# Mutating a minibinder against a carboxymuconolactone decarboxylase family protein

The target, a carboxymuconolactone decarboxylase family protein from Pseudomonadota: MTIAEDNWNLIKKFTNLTLEDIEKQFVQIFPDLANKIIDDIYGSAYRRKHISMKTRHLITIGIISAMGGCENQLQFQLKAALSLGITPEEIREAFIQVAVFAGNARAINSATIFHSILTEEKINND

The starting binder, 63 residues long: GEEEIRELFAIDLSGMSEEDAFNVLLRMFDALREYIKNNPDSPNLEGYQFAAVFVADLLMFMQ

A model of the two together, with the target as the first chain:
């Protein structure tokens, strides 16, 4: 069983989606690259167990926020964080780390994007 | 629900532009997130959560 096949089997275990469904979509877009992307994202980073998926995702948010110029990418990752059950308070803690270590402008931009997402998401509690 | 997500995954991407394929991934992402929001007690919740993160990563790398 190839590394790519192992990673697809793990994805199938965690979803009701068939391996064929996922493979069809991604192989058609990036035929030779799809297995590498899956290996990089899932097999080398997210399969590791020393930290939870939530913790790993907060690290990703911190990295993308600190880099700057990745606003669309950050939007996807912030939305995914909410779907993982990461709380807004936990996400704001990631922005605090960004402010201290990468500067206030990066953190404020990220918080502004996050506020827009919370508004859109019907956390209109408010 | 689950059937809607499977239908999205069945869309034939052959011959689509990269932009059109990106838009299909956006629809999958939105559908996954909507399912998770509406089905917090689903026994498959963690699988859908992982799939949403995975699609978010793909969307990010296509930018």
């Amino acid at each position: 069983m190839t590394i790519a096949e192992d990673n697809w089997n793990l994805i199938k275990k965690f979803t009701n989606l068939t391996l064929e469904d996922i493979e069809k979509q991604f192989v058609q877009i990036f035929p030779d690259l799809a297995n590498k992307i899956i290996d990089d994202i899932y097999g080398s980073a997210y399969r590791r167990k020393h930290i939870s998926m939530k913790t790993r995702h907060l690290i990703t948010i911190g990295i993308i926020s600190a880099m700057g110029g990745c606003e669309n990418q950050l939007q996807f990752q912030l939305k995914a964080a909410l779907s993982l059950g990461i709380t807004p308070e936990e996400i704001r803690e990631a922005f605090i780390q960004v402010a201290v270590f990468a500067g206030n402008a990066r953190a404020i931009n990220s918080a502004t994007i996050f506020h827009s997402i919370l508004t859109e998401e019907k956390i209109n509690n408010d | 629900g689950e059937e809607e997500i499977r239908e999205l995954f069945a869309i034939d991407l052959s011959g689509m532009s990269e932009e059109d394929a990106f838009n299909v991934l956006l629809r999958m992402f939105d559908a996954l997130r909507e399912y998770i929001k509406n089905n917090p007690d689903s026994p498959n919740l963690e699988g859908y959560q992982f799939a949403a993160v995975f699609v978010a990563d793909l969307l990010m790398f296509m930018q």

The site is mostly helical. The target offers hydrophobic side chains such as I11, F26, F76 and L84, interspersed with polar ones such as Q25, Q73, Q77 and S83. The binder meets them mainly with its second and third helices.

All structures and outcomes here come from computer modelling, with no binding measured. Each design is built on and compared with the parent, the best design so far. Residues are the binder's unless marked as the target's.

## M60T

M60, late in helix 3, rests against target I64, Q73 and Q77. Should M60T be considered a gain-of-binding variant?

Prediction: Yes, it gains binding. Threonine gives up target I64, keeps Q73 and hydrogen-bonds to Q77. A short side chain with a hydroxyl probably suits these glutamines better than a long, greasy one. This design becomes the parent.

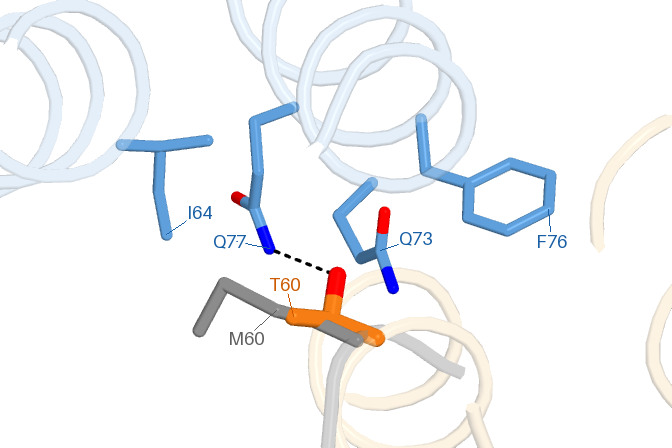
M60T beside target I64, Q73, F76 and Q77, with the old side chain gray, the new one orange and target residues blue. Dashes in these pictures mark polar contacts in a single prediction; some don't hold up in repeat predictions, and the text doesn't count them.

## A52V

A52 in helix 3 only grazes target A80. So if I introduce A52V, does binding go down?

Prediction: No, it holds steady. Valine brushes target A80 and S83, apparently tolerated without adding much. The parent stays.

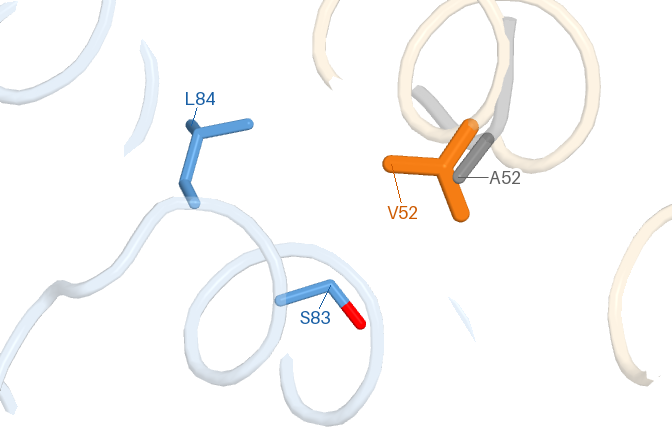
A52V with target S83 and L84.

## Q49L

Q49 in helix 3 hydrogen-bonds to the backbone of target S83 and leans on target L84. Would Q49L be a gain or a loss for binding?

Prediction: A large loss. Leucine still reaches target L84, but its side chain cannot hydrogen-bond. That missing link to the target backbone is the likely cost.

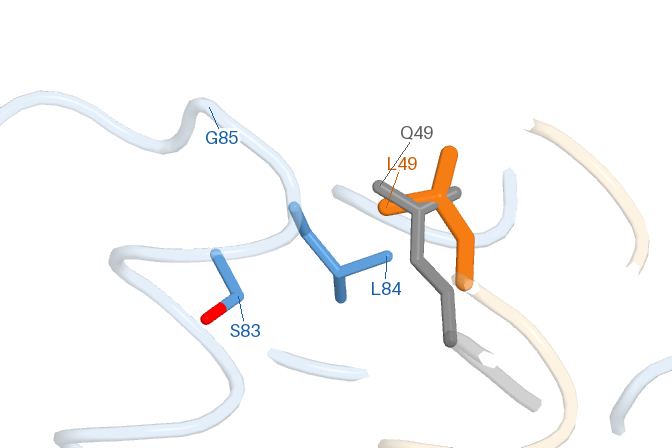
Q49L with target S83, L84 and G85.

## T60F

T60 touches target Q73 and hydrogen-bonds to Q77. Should T60F be avoided?

Prediction: Yes, binding drops sharply. The binder shifts, and F60 meets target Q73, with a backbone hydrogen bond, but loses Q77. The ring seems too bulky and nonpolar for this spot.

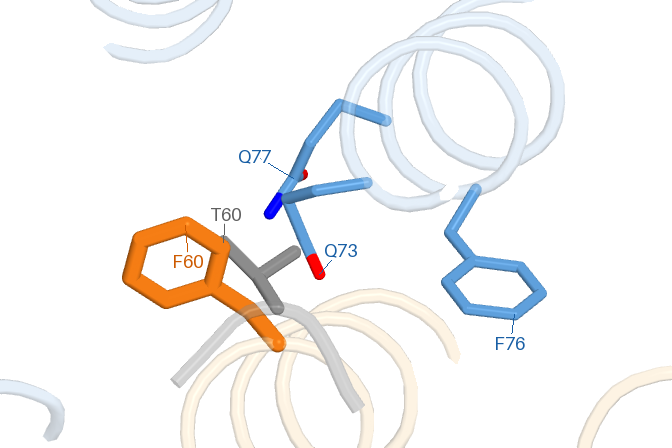
T60F with target Q73, F76 and Q77.

## L8S

L8 in helix 1 makes glancing contact with target Q25. Is L8S a gain-of-binding variant?

Prediction: No, binding is neutral. In a shifted pose, S8 touches target K13 and forms a backbone hydrogen bond with it, while F50 leaves target Y42. The leucine appears dispensable, but the parent stays.

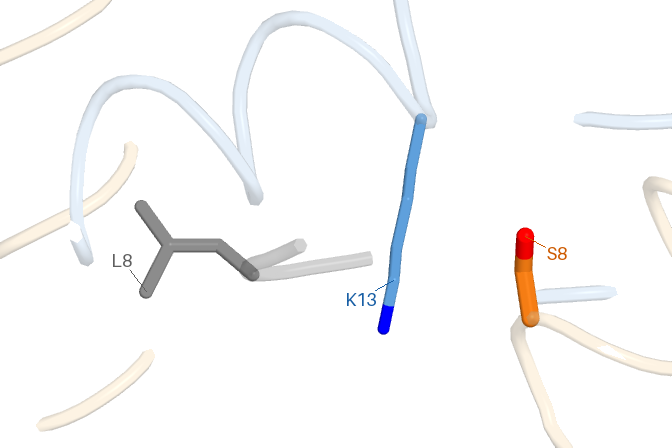
L8S near target K13, with the old binder overlaid on the new pose.

## L58V

L58 in helix 3 sits against target F26 and I37. If I introduce L58V, does binding go down?

Prediction: No, it holds steady. The shorter valine loses those contacts and just skims target F30, so they may contribute little. The parent is kept.

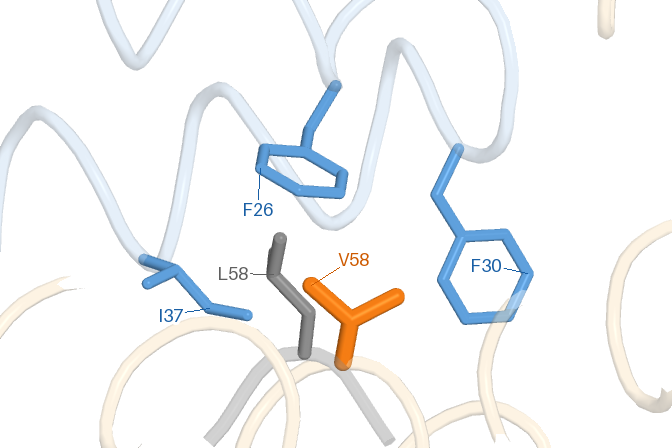
L58V with target F26, F30 and I37.

## L59V

Next door, L59 lies against target F76. Would L59V be a gain or a loss?

Prediction: A loss. Valine still touches target F76, but F22 no longer does. Leucine's extra reach may help hold the hydrophobic cluster around that ring together.

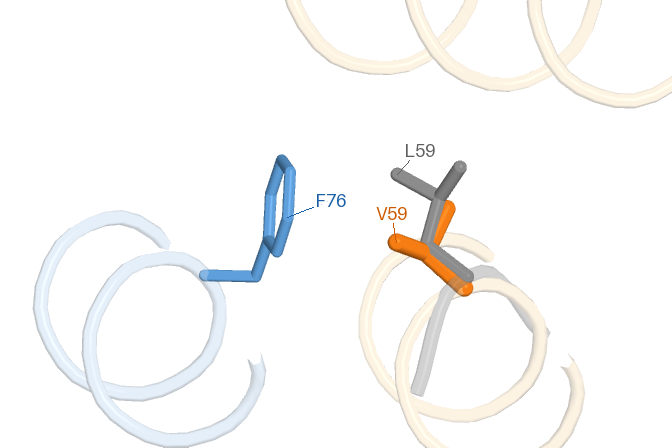
L59V with target F76.

## F29R+I36K

In helix 2, F29 covers target F76, K79 and A80, and I36 meets target S83. Should F29R+I36K be avoided?

Prediction: Yes, binding drops steeply. The model cannot place this binder with confidence. Positive charges replacing hydrophobic contacts near target K79 are a plausible cause, though neither mutation can be singled out.

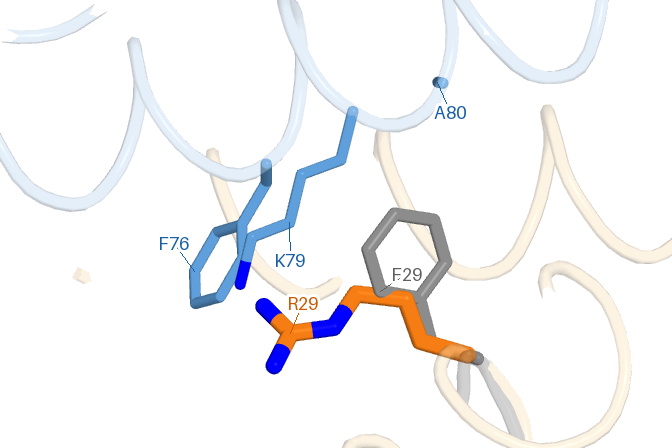
F29R with target F76, K79 and A80, the variant overlaid on the parent's pose.

## F50Y

F50 in helix 3 nestles among target I11, I41, Y42 and M53. Should F50Y count as a gain-of-binding variant?

Prediction: No, binding is neutral. Tyrosine keeps target I11 and M53 while losing I41 and Y42. Either aromatic ring seems to serve, and the parent stays.

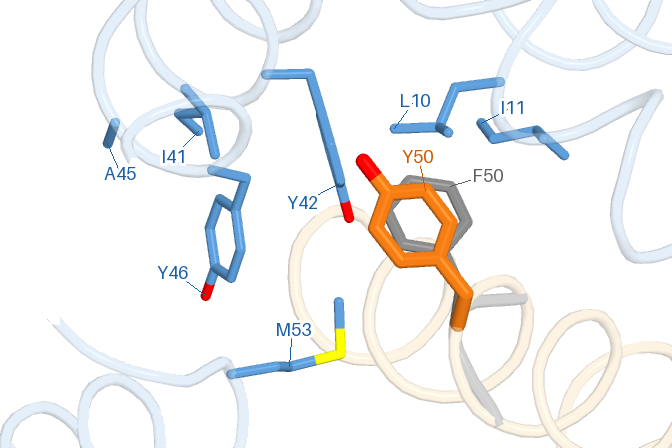
F50Y amid target residues including I11, I41, Y42 and M53.

## L8D+Q49M

L8 grazes target Q25, while Q49 bonds to the target S83 backbone and touches L84. So if I introduce L8D+Q49M, does binding go down?

Prediction: Yes, it drops a long way. The pose shifts, D8 finds no lasting partner, and M49 touches target M53 and L84 without the hydrogen bond. D57 and T60 also lose their bonds to target Q77. The result echoes Q49L, but L8D may share the blame.

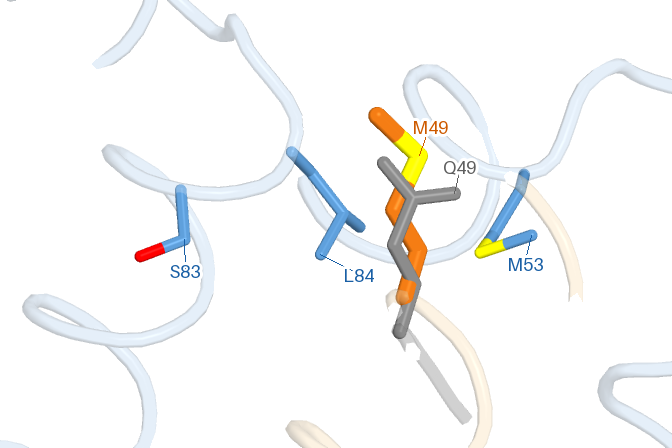
Q49M with target M53, S83 and L84, the old binder overlaid on the new pose.

## L13F+A56V

L13, in the first loop, contacts target Q25 and I29, and A56 in helix 3 faces target F76. Would L13F+A56V be a gain or a loss?

Prediction: A large loss. Both keep their partners, with F13 adding target Q28 and V56 adding target Q77 and A80. R33 also ends up near the like-charged target K79. Crowding is possible, but the contacts do not clearly explain the drop or say which mutation causes it.

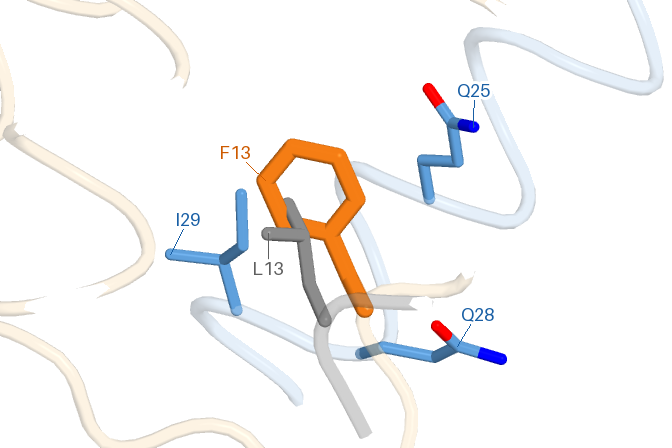
L13F with target Q25, Q28 and I29.

## M28T+Q63F

M28 in helix 2 brushes target Q25, and the terminal Q63 lightly touches target N72, Q73 and F76. Should M28T+Q63F be avoided?

Prediction: Yes, binding drops. T28 has no stable contact and F63 only skims target Q73. The binder shifts and L26 leaves target F76, which may matter more than either local change.

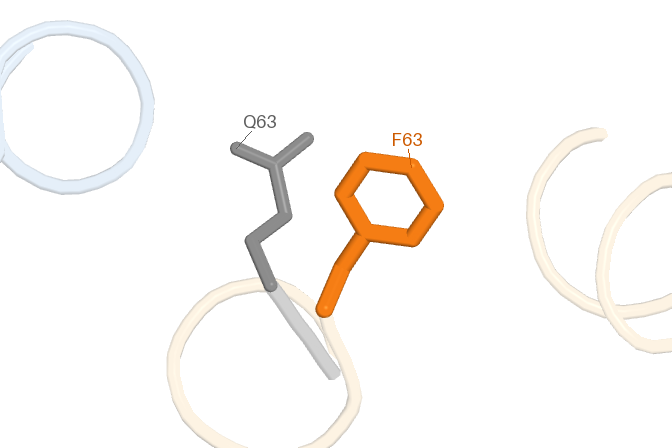
Q63F, with the old binder overlaid on the new pose and no target residue close enough to draw.

## Y48N+F61M

In helix 3, Y48 grazes target T15 and F61 rests on target I37. Is Y48N+F61M a gain-of-binding variant?

Prediction: No, it loses a great deal of binding. The binder moves, with N48 hydrogen-bonding to target H115, M61 meeting target I96, and F50 leaving target Y42 and M53. One or both of the original rings may help seat the helix.

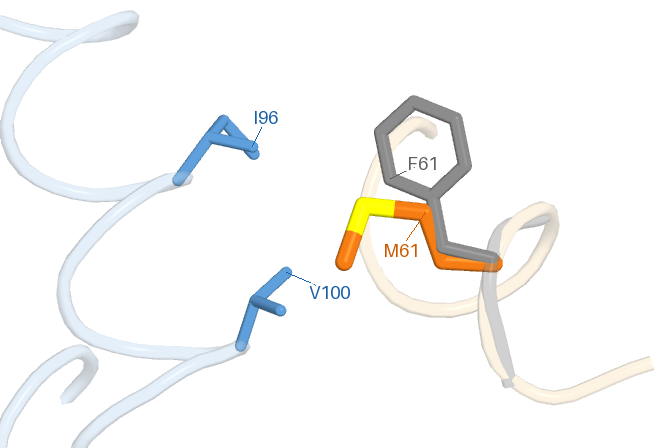
F61M with target I96 and V100, the old binder overlaid on the new pose.

## S14F+L25H

Loop residue S14 touches target Q28, and L25 in helix 2 lies against target F26. If I introduce S14F+L25H, does binding go down?

Prediction: Yes, it drops sharply. No reliable pose emerges. A polar histidine may suit target F26 poorly, or the new phenylalanine may disturb the loop; this pair cannot tell us which.

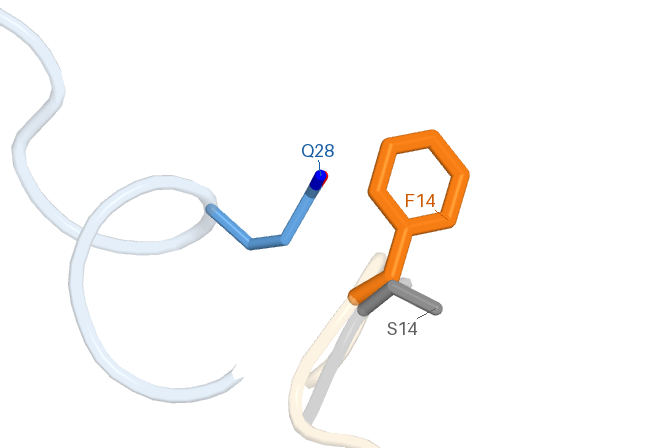
S14F with target Q28, the variant overlaid on the parent's pose.

## F29I

F29 spans target F76, K79 and A80. Would F29I be a gain or a loss?

Prediction: A large loss. Isoleucine keeps target F76 and K79 but misses A80, and R33 loses its hydrogen bonds to target S83 and the K79 backbone. A new salt bridge from D30 to target K79 does not compensate. The broad ring probably both fills this patch and helps position R33.

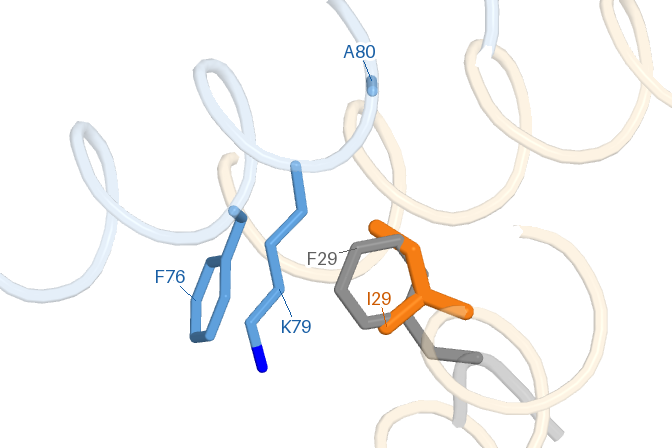
F29I with target F76, K79 and A80.

## E18R+M28R

In helix 2, E18 contacts target F30, and M28 brushes target Q25. Should E18R+M28R be avoided?

Prediction: No, it boosts binding. R18 only grazes target I29 and F30, and R28 has no lasting partner. The pose shifts, however, bringing F50 to target W8, A51 to target I11 and V53 to target Y46, while F50 leaves target Y42 and F54 leaves target F26. The benefit may come from this reseating of helix 3, and neither arginine can be credited alone. This design becomes the parent.

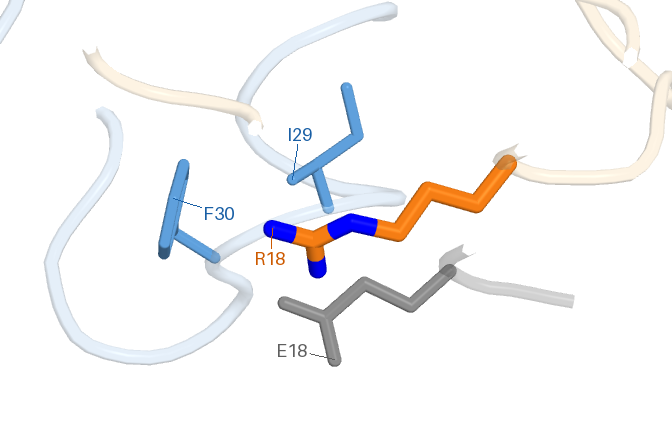
E18R with target I29 and F30.

## T60M

In the new parent, T60 still touches target Q73 and hydrogen-bonds to Q77. Should T60M be considered a gain-of-binding variant?

Prediction: No, it loses much of its binding. Methionine regains target I64 and touches Q73 and Q77, but without the hydrogen bond. Contacts from F50 to target W8, A51 to target I11 and D57 to target Y46 also disappear. Threonine's small size and hydroxyl again seem to suit this spot, and the parent stays.

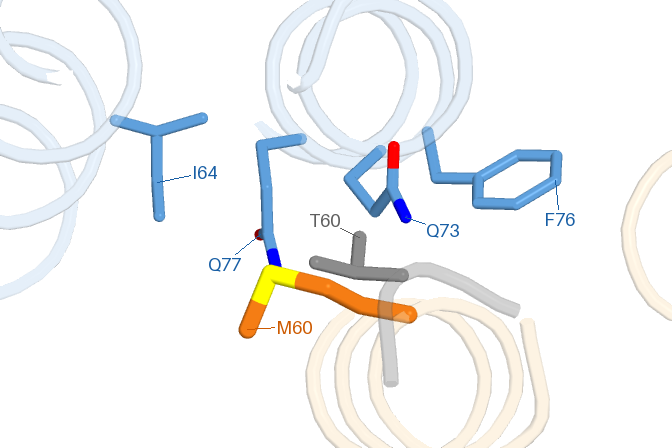
T60M with target I64, Q73, F76 and Q77.

## E18R+M28R+M60T

The best design overall carries these three mutations. It is predicted to bind far better than the start, with a confidently modelled interface.

Its sequence: GEEEIRELFAIDLSGMSREDAFNVLLRRFDALREYIKNNPDSPNLEGYQFAAVFVADLLTFMQ

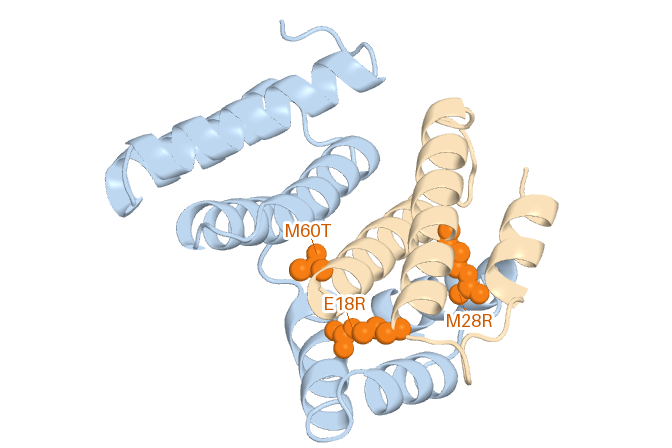
The final complex, with the target pale blue, the binder pale orange and the mutated side chains as orange spheres.

## What this target wants

The predictions favor hydrophobic cover for target F76, with phenylalanine at binder position 29 and leucine at 59, joined by F22, L26 and A56. They also favor well-placed polar groups: glutamine at 49 for the backbone of target S83 and L84, and threonine at 60 for target Q77. R33 and D57 add hydrogen bonds in the model, though neither was mutated.

Position 50 accepts either phenylalanine or tyrosine against target I11 and M53. Arginines at 18 and 28 are favored as a pair, while L8S, A52V and L58V make little predicted difference.

The predictions argue against large nonpolar side chains at 60, hydrophobic replacements at 49, and smaller branched residues at 29 or 59. The other paired mutations are also disfavored, though their individual effects remain unresolved.